Fitting an antibody to the strands of an MmpS protein

A surface where greasy side chains lie among charged and polar ones poses a chemical problem: a binder must cover the first kind without stripping the others of water and leaving them unpartnered. The site studied here, on the MmpS family transport accessory protein of Mycolicibacterium goodii, presented that mixture across its strands and nearby segments. Every structure and every effect on binding described below came from computation rather than experiment.

Target sequence: MVAYKLYANRDWTVTFEVTGTGTSATIRYWAAEDGGNIFRDDSAALPWAREITLSGSQNAFVLDAFPATEDDTVTCSATVNGQVIVTKTASPGKQVVCLGVNPDARK

Starting antibody variable domains: VH: QVQLQQPGAEVVKPGASVRLSCKASGYTFTDYDINWVKQRPGQGLEWIGNIHPGSGNTNHNEKFKSKATLTADTSSSTAYMQLSSLTSDDSAVYYCARDLDNTNFLAYWGQGTTLTVSS VL: DVQMTQSPASLSVSVGETVTITCRASENLGIFLAWYQQKQGKSPQLLVYAVLLLEAGVPSRFSGSGSGTQYSLKINSLQSEDFGSYYCQHWNRTSITFGSGTKLEIK

Predicted starting complex, target first:
């Protein structure tokens, strides 16, 4: 349908957050502009936040984080249009992954 | 834990219809899609379509739009695929699978139903 | 209408070798790319999703990479339990497409 295609092609924003018990973490996320570039910061200061604009052709997001030490925990979250889509906390020393889709995208 | 249960085998005659089932447990059935995948002997995977049991919305691979009808019974947490006008080309293993976190990555799979279309 | 071709179609390798399986697509896939392993007589199992993220329980000798129209699955230090068929998969909001498949045989 034309209306569905127009709506599905709009750029959209996601707000990523990473918090944790340590002062830094390794953080990655996909900004799918120009063929799926990966943002990566091996020592991102916590708390960390970014607002990311994604192409309307990309209806999903992924954010992951690794704690700096095996005793630290990390929590990731993703928010779209004021709605928290996902919040996850990993066990100490473990990666956390926040994966989800644009809630405004029609199925 | 998430489980998808399928009957192991079905034998049917050419020209008939068959309804394959996929019983879900371990999660909220209405919140996730059920996908159907075909695999002929010695062949690759072919996506047939999916259904969202909560809304009833379906999507189909164009190849299967007239062949497969997807439904769900929320009271029994069971998804169904009806295949019509069966031919020997429909002989295959049919899997159901559930998505990962409302994406279309398929994290949970049934064991598959082997459909044999035989005279 | 995405076409996905895997190479090689089949491969015989020895335990301990490193293998790379490639998936080529007719259009940019972004992050919507996964890899599945299927052992003979069994259901497919998700290995890698969002290009590079390992599903729970998948050994770290597996890794995914790629962007645009070319994606790869790499298996370092191949083990005897890794034999079987491998499929890449792309999806968008309304459809799923599997690659042509790669059969991996252990010498």

HC and LC mark the antibody's heavy and light chains, each numbered sequentially, and CDRs are its binding loops. Each candidate was made from, and compared with, the best design so far, called the baseline.

The first candidate changed HC phenylalanine 105 to asparagine in CDR-H3, where the ring had rested on target Leu99. Should the binder carry this replacement, the prediction ran, its affinity would fall. No reliable binding pose emerged, so the cause was uncertain, but a small polar amide was probably a poor partner for leucine.

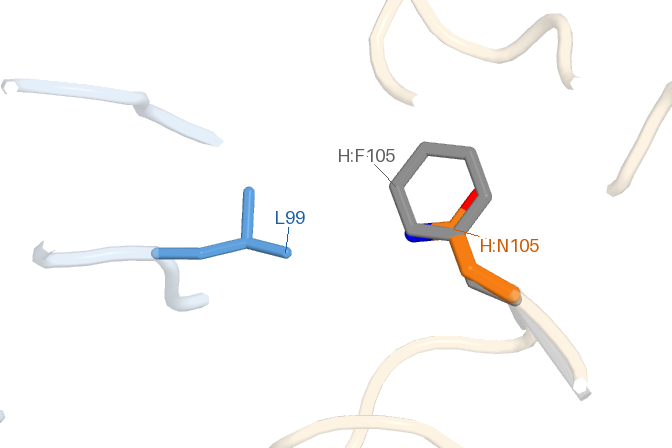
HC phenylalanine 105 to asparagine near target Leu99, with the old side chain gray, the new one orange and the target blue. Dashes in these pictures mark polar contacts in a single prediction; only those that persist from model to model count as bonds in the text.

In the same loop, HC aspartate 101 to threonine replaced a residue that formed a salt bridge with target Lys88. Checked in silico, it looked like a downgrade. The antibody again could not be placed with confidence, although losing the negative charge opposite the lysine was a plausible cause.

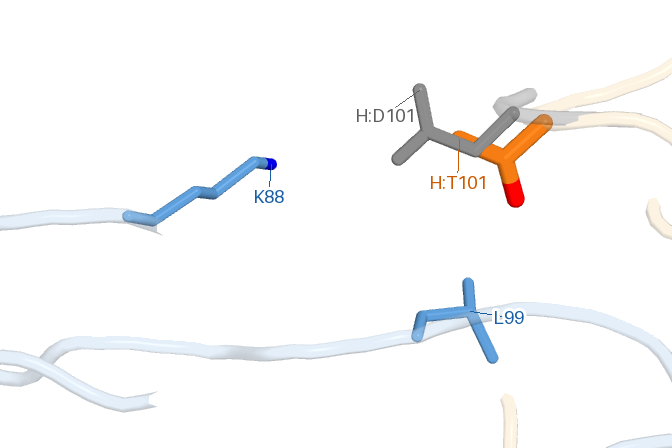
HC aspartate 101 to threonine, with target Lys88 and Leu99.

LC leucine 52 to tryptophan altered a CDR-L2 residue lying against target Trp30 and Ile38. Predicted target engagement improved, and this candidate became the baseline. The indole met target Arg28, Ile38 and Val62 and hydrogen bonded to Asp64. LC Ile31 and LC Leu53 also gained contacts, while LC Trp91 lost target Ala60. A broad ring with a polar group apparently suited this mixed patch.

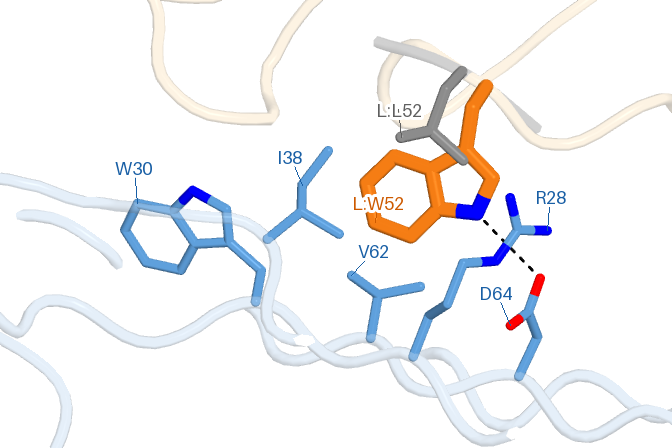
LC leucine 52 to tryptophan among target Arg28, Trp30, Ile38, Val62 and Asp64.

Next came LC arginine 93 to phenylalanine in CDR-L3, where the arginine now leaned on target Lys107. With this replacement, affinity was expected to fall. The ring reached target Asn59, Val101 and Ala105, and a backbone hydrogen bond joined HC Asn102 to target Arg106. However, HC Asp33 lost its salt bridge to target Lys107, and LC Trp52 its bond to target Asp64. Those polar losses may have outweighed the gains.

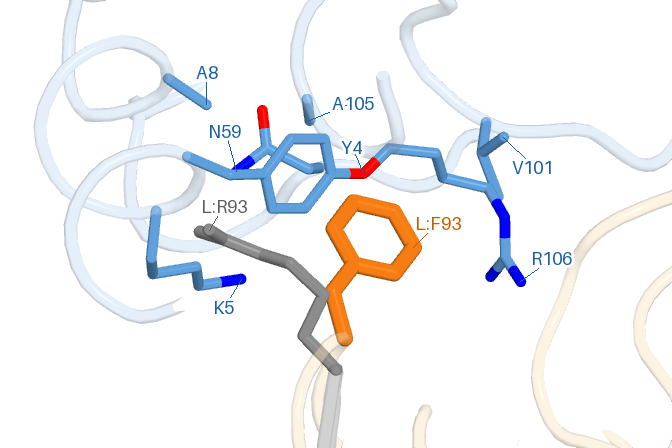
LC arginine 93 to phenylalanine, with target residues including Asn59, Val101, Ala105 and Arg106.

LC isoleucine 31 to methionine changed a CDR-L1 residue touching target Trp30, Ala60 and Val62. In silico, it looked like an upgrade, and it was carried forward. Methionine kept those partners and added target Phe61, while LC Val51 and LC Trp52 settled against target Trp30. A longer, unbranched side chain probably followed this hydrophobic surface more closely.

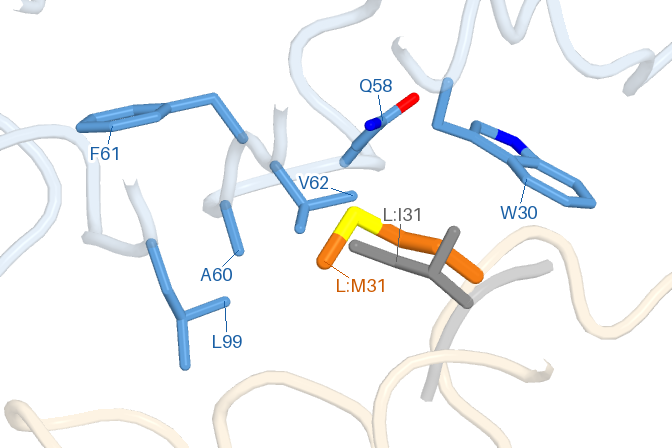
LC isoleucine 31 to methionine near target Trp30, Ala60, Phe61 and Val62.

HC phenylalanine 105 to proline returned to the ring covering target Leu99. Modelled engagement was greatly reduced relative to the baseline. Proline held no lasting contact with the target. Like asparagine, it removed the aromatic surface, and its constrained backbone may also have distorted the loop.

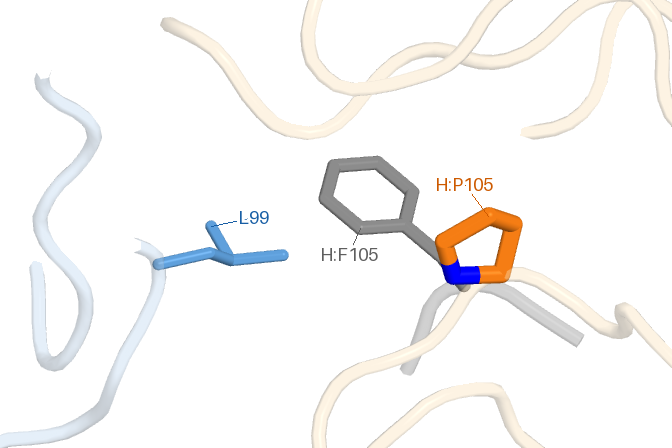
HC phenylalanine 105 to proline beside target Leu99.

In CDR-L3, LC tryptophan 91 to tyrosine replaced a ring that only grazed target Asn59 and Ala60. A binder carrying it was predicted to lose much affinity. Tyrosine found no stable target contact, and HC Phe105 came away from target Leu99. The tryptophan may therefore have braced the neighbouring heavy-chain loop, a role its own faint contacts would not reveal.

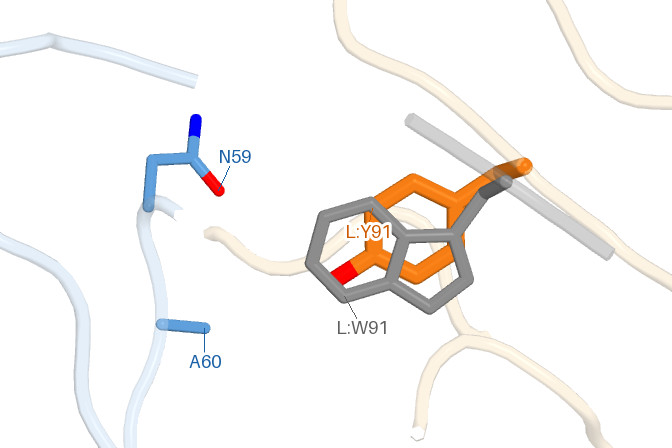
LC tryptophan 91 to tyrosine, with target Asn59 and Ala60.

LC leucine 53 to methionine changed a CDR-L2 residue seated against target Asp64 and Val97. On computation, it looked like a downgrade. Methionine kept both contacts and added target Val62, so the contacts did not explain the loss. Holding a more flexible side chain still may have carried a cost.

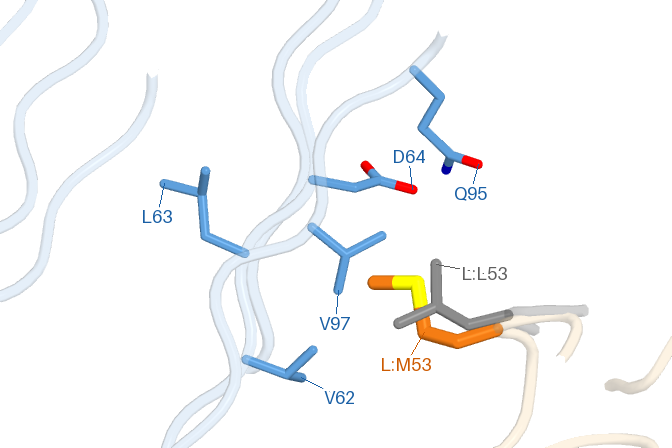
LC leucine 53 to methionine near target Val62, Asp64 and Val97.

LC tryptophan 52 to tyrosine exchanged the ring that by then lay against target Arg28, Trp30 and Ile38. Computed engagement improved, and tyrosine entered the baseline. Its partners were the same, which left the reason open. The slimmer ring may have fitted more comfortably while still offering a polar group.

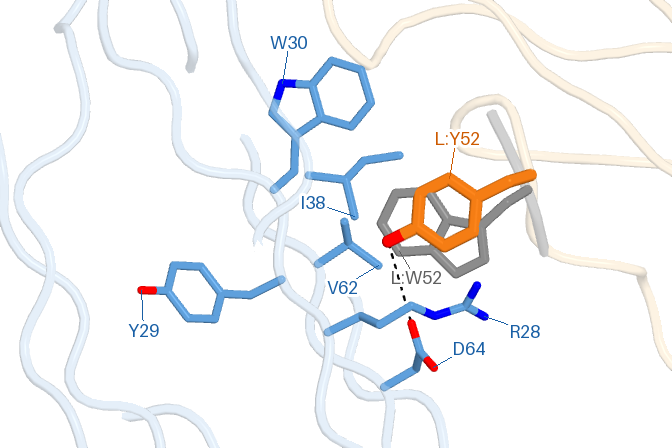
LC tryptophan 52 to tyrosine near target Arg28, Trp30, Ile38 and Asp64.

Next door, LC valine 51 to threonine altered a contact with target Trp30. With threonine in place, predicted affinity held about steady, and valine stayed. The contact survived, suggesting that a small branched shape served here with or without a hydroxyl.

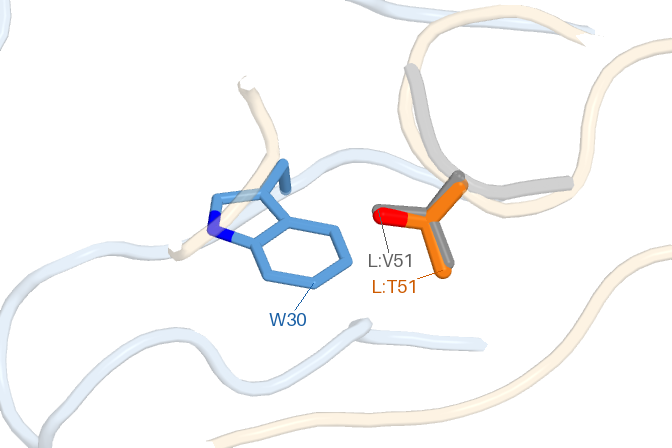
LC valine 51 to threonine beside target Trp30.

LC tyrosine 52 to glycine removed the side chain spanning target Arg28, Trp30 and Ile38. Checked in silico, it looked like a severe downgrade. Glycine scarcely reached target Trp30 and Ile38, the antibody shifted, and HC Leu100, HC Asp101 and HC Thr103 all lost target Leu99. A bulky residue here seemed to help position the other chain as well.

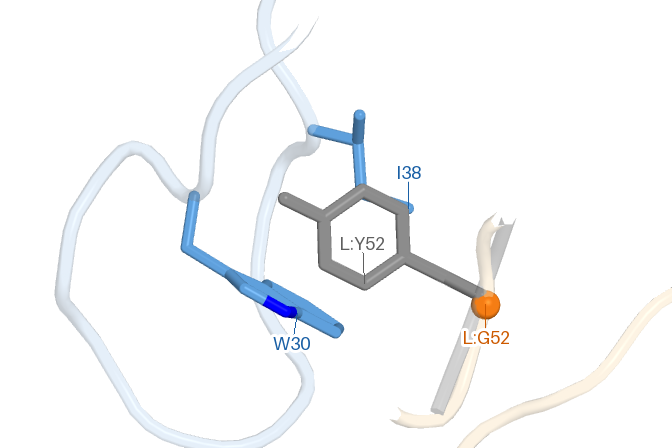
LC tyrosine 52 to glycine near target Trp30 and Ile38, with the old binder laid onto the new pose.

LC tyrosine 52 to phenylalanine took the hydroxyl from that same ring against target Arg28, Trp30 and Ile38. Predicted engagement was reduced relative to the baseline. The packing partners were unchanged, which pointed to the hydroxyl itself. It may have suited the charged surroundings, although no specific hydrogen bond accounted for its advantage.

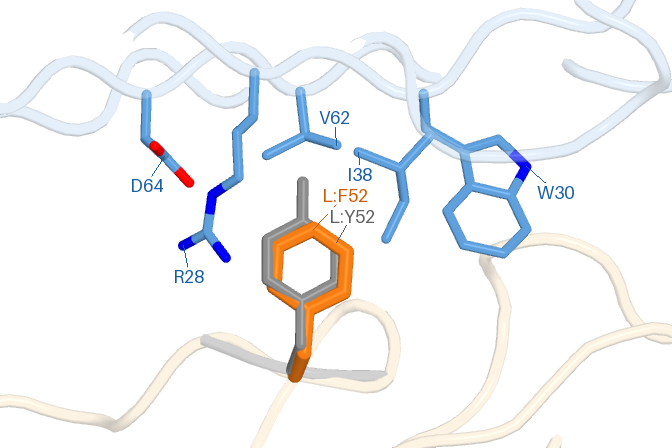
LC tyrosine 52 to phenylalanine near target Arg28, Trp30, Ile38 and Asp64.

HC asparagine 104 to aspartate put a charge on a CDR-H3 residue with no persistent target contact. Should the binder carry it, affinity was expected to stay about level, and the baseline stood. Aspartate found no partner either, probably leaving its charge little to act on.

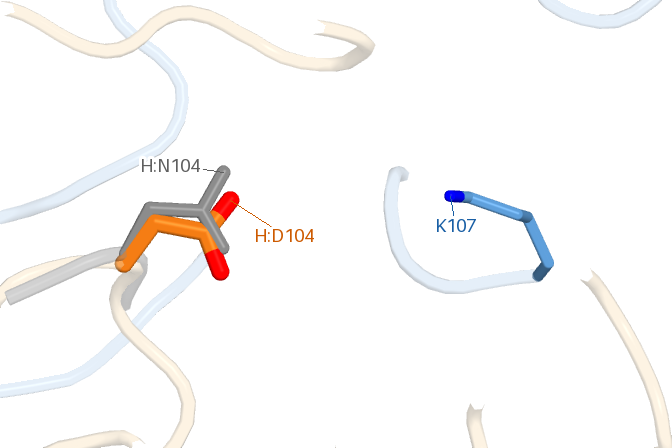
HC asparagine 104 to aspartate, with target Lys107.

LC tyrosine 49 to arginine changed a framework residue lying across target Val97 and Leu99. In silico, it looked like a major downgrade. Arginine only brushed those residues, and although LC Leu53 gained target Val62, HC Leu100 and HC Asp101 lost target Leu99. A flexible, charged side chain was probably a poor substitute for a flat ring on this greasy patch.

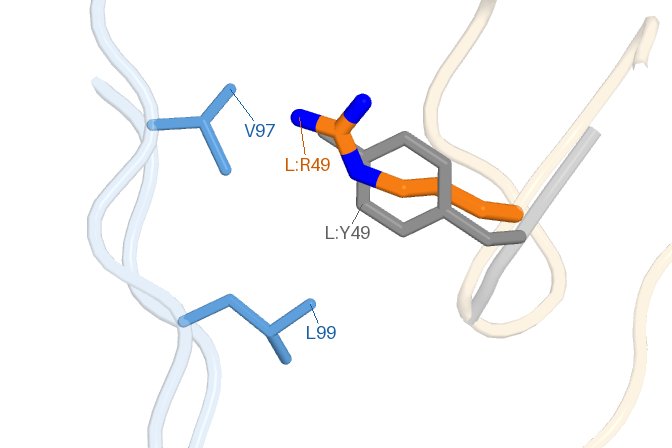
LC tyrosine 49 to arginine beside target Val97 and Leu99.

HC phenylalanine 105 to tyrosine added a hydroxyl to the ring on target Leu99. Modelled engagement was comparable to the baseline, which kept phenylalanine. Tyrosine preserved the leucine contact, and LC Trp91 closed onto target Ala60. Set beside asparagine and proline, this suggested that the ring was what mattered.

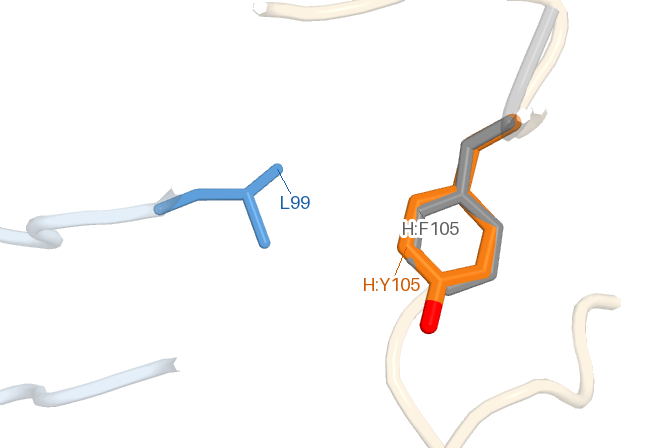
HC phenylalanine 105 to tyrosine beside target Leu99.

HC asparagine 104 to glutamine lengthened a side chain that had no regular partner on the target. With this replacement, computed affinity held roughly steady, and asparagine remained. Glutamine made no lasting contact either, consistent with a position outside the working interface.

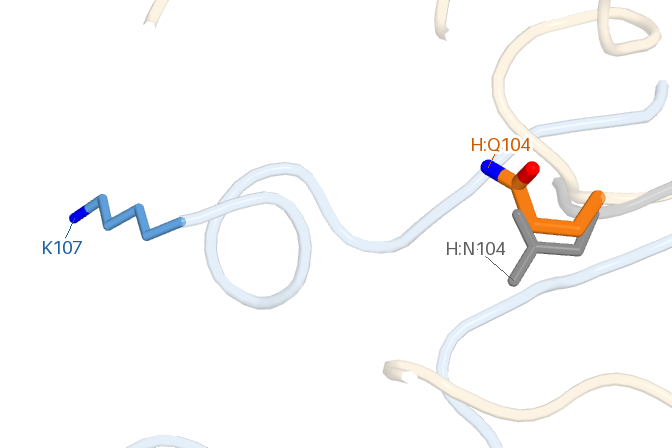
HC asparagine 104 to glutamine, with target Lys107.

In CDR-L1, LC phenylalanine 32 to asparagine replaced a ring resting on target Gln58 and Ala60. Checked in silico, it looked like an upgrade and became the baseline. Asparagine traded that packing for a hydrogen bond to target Asn59, while LC Trp91 settled against target Asn59 and Ala60. The amide probably matched this polar loop better, and its smaller size may have let the tryptophan approach.

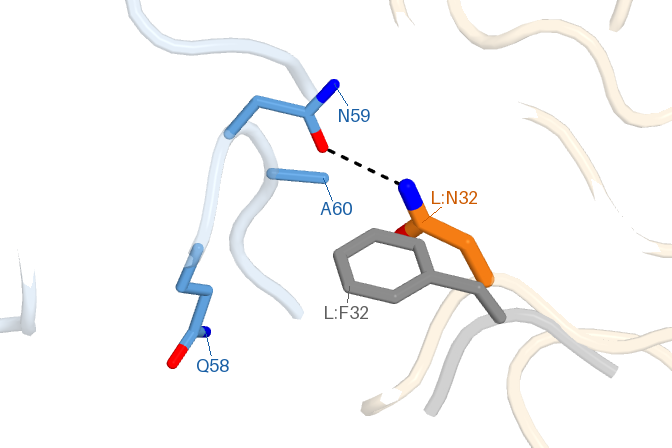
LC phenylalanine 32 to asparagine, with target Gln58, Asn59 and Ala60.

The best design overall thus combined LC isoleucine 31 to methionine, LC phenylalanine 32 to asparagine and LC leucine 52 to tyrosine, the last reached by way of tryptophan. It was predicted to bind far better than the starting antibody, with a confidently modelled interface.

Final sequence: VH: QVQLQQPGAEVVKPGASVRLSCKASGYTFTDYDINWVKQRPGQGLEWIGNIHPGSGNTNHNEKFKSKATLTADTSSSTAYMQLSSLTSDDSAVYYCARDLDNTNFLAYWGQGTTLTVSS VL: DVQMTQSPASLSVSVGETVTITCRASENLGMNLAWYQQKQGKSPQLLVYAVYLLEAGVPSRFSGSGSGTQYSLKINSLQSEDFGSYYCQHWNRTSITFGSGTKLEIK

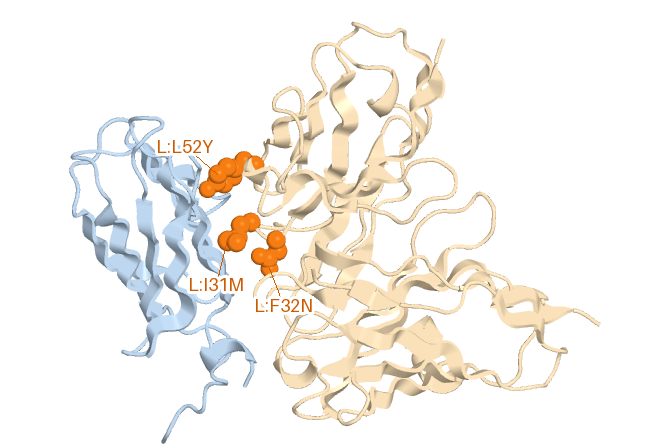
The whole final complex, with the target pale blue, the binder pale orange and the side chains that differ from the start as orange spheres.

The predictions favored a binder that covered two hydrophobic areas and answered the polar groups around them. At target Leu99, that meant HC Leu100, HC Thr103, LC Tyr49 and phenylalanine or tyrosine at HC 105, with HC Asp101 pairing with target Lys88. Around target Trp30, it meant methionine at LC 31 and a ring with a polar group, preferably tyrosine, at LC 52, followed by leucine at LC 53. Near target Asn59, the preferred set was a small hydrogen-bonding amide at LC 32, tryptophan at LC 91 and arginine at LC 93, which also reached the target's C-terminal end. LC 51 and HC 104 tolerated conservative replacements without benefit.

The predictions weighed most heavily against glycine at LC 52, proline at HC 105, arginine at LC 49 and tyrosine at LC 91. Each of these cost the heavy chain some of its contact with target Leu99, making that packing the first thing to protect.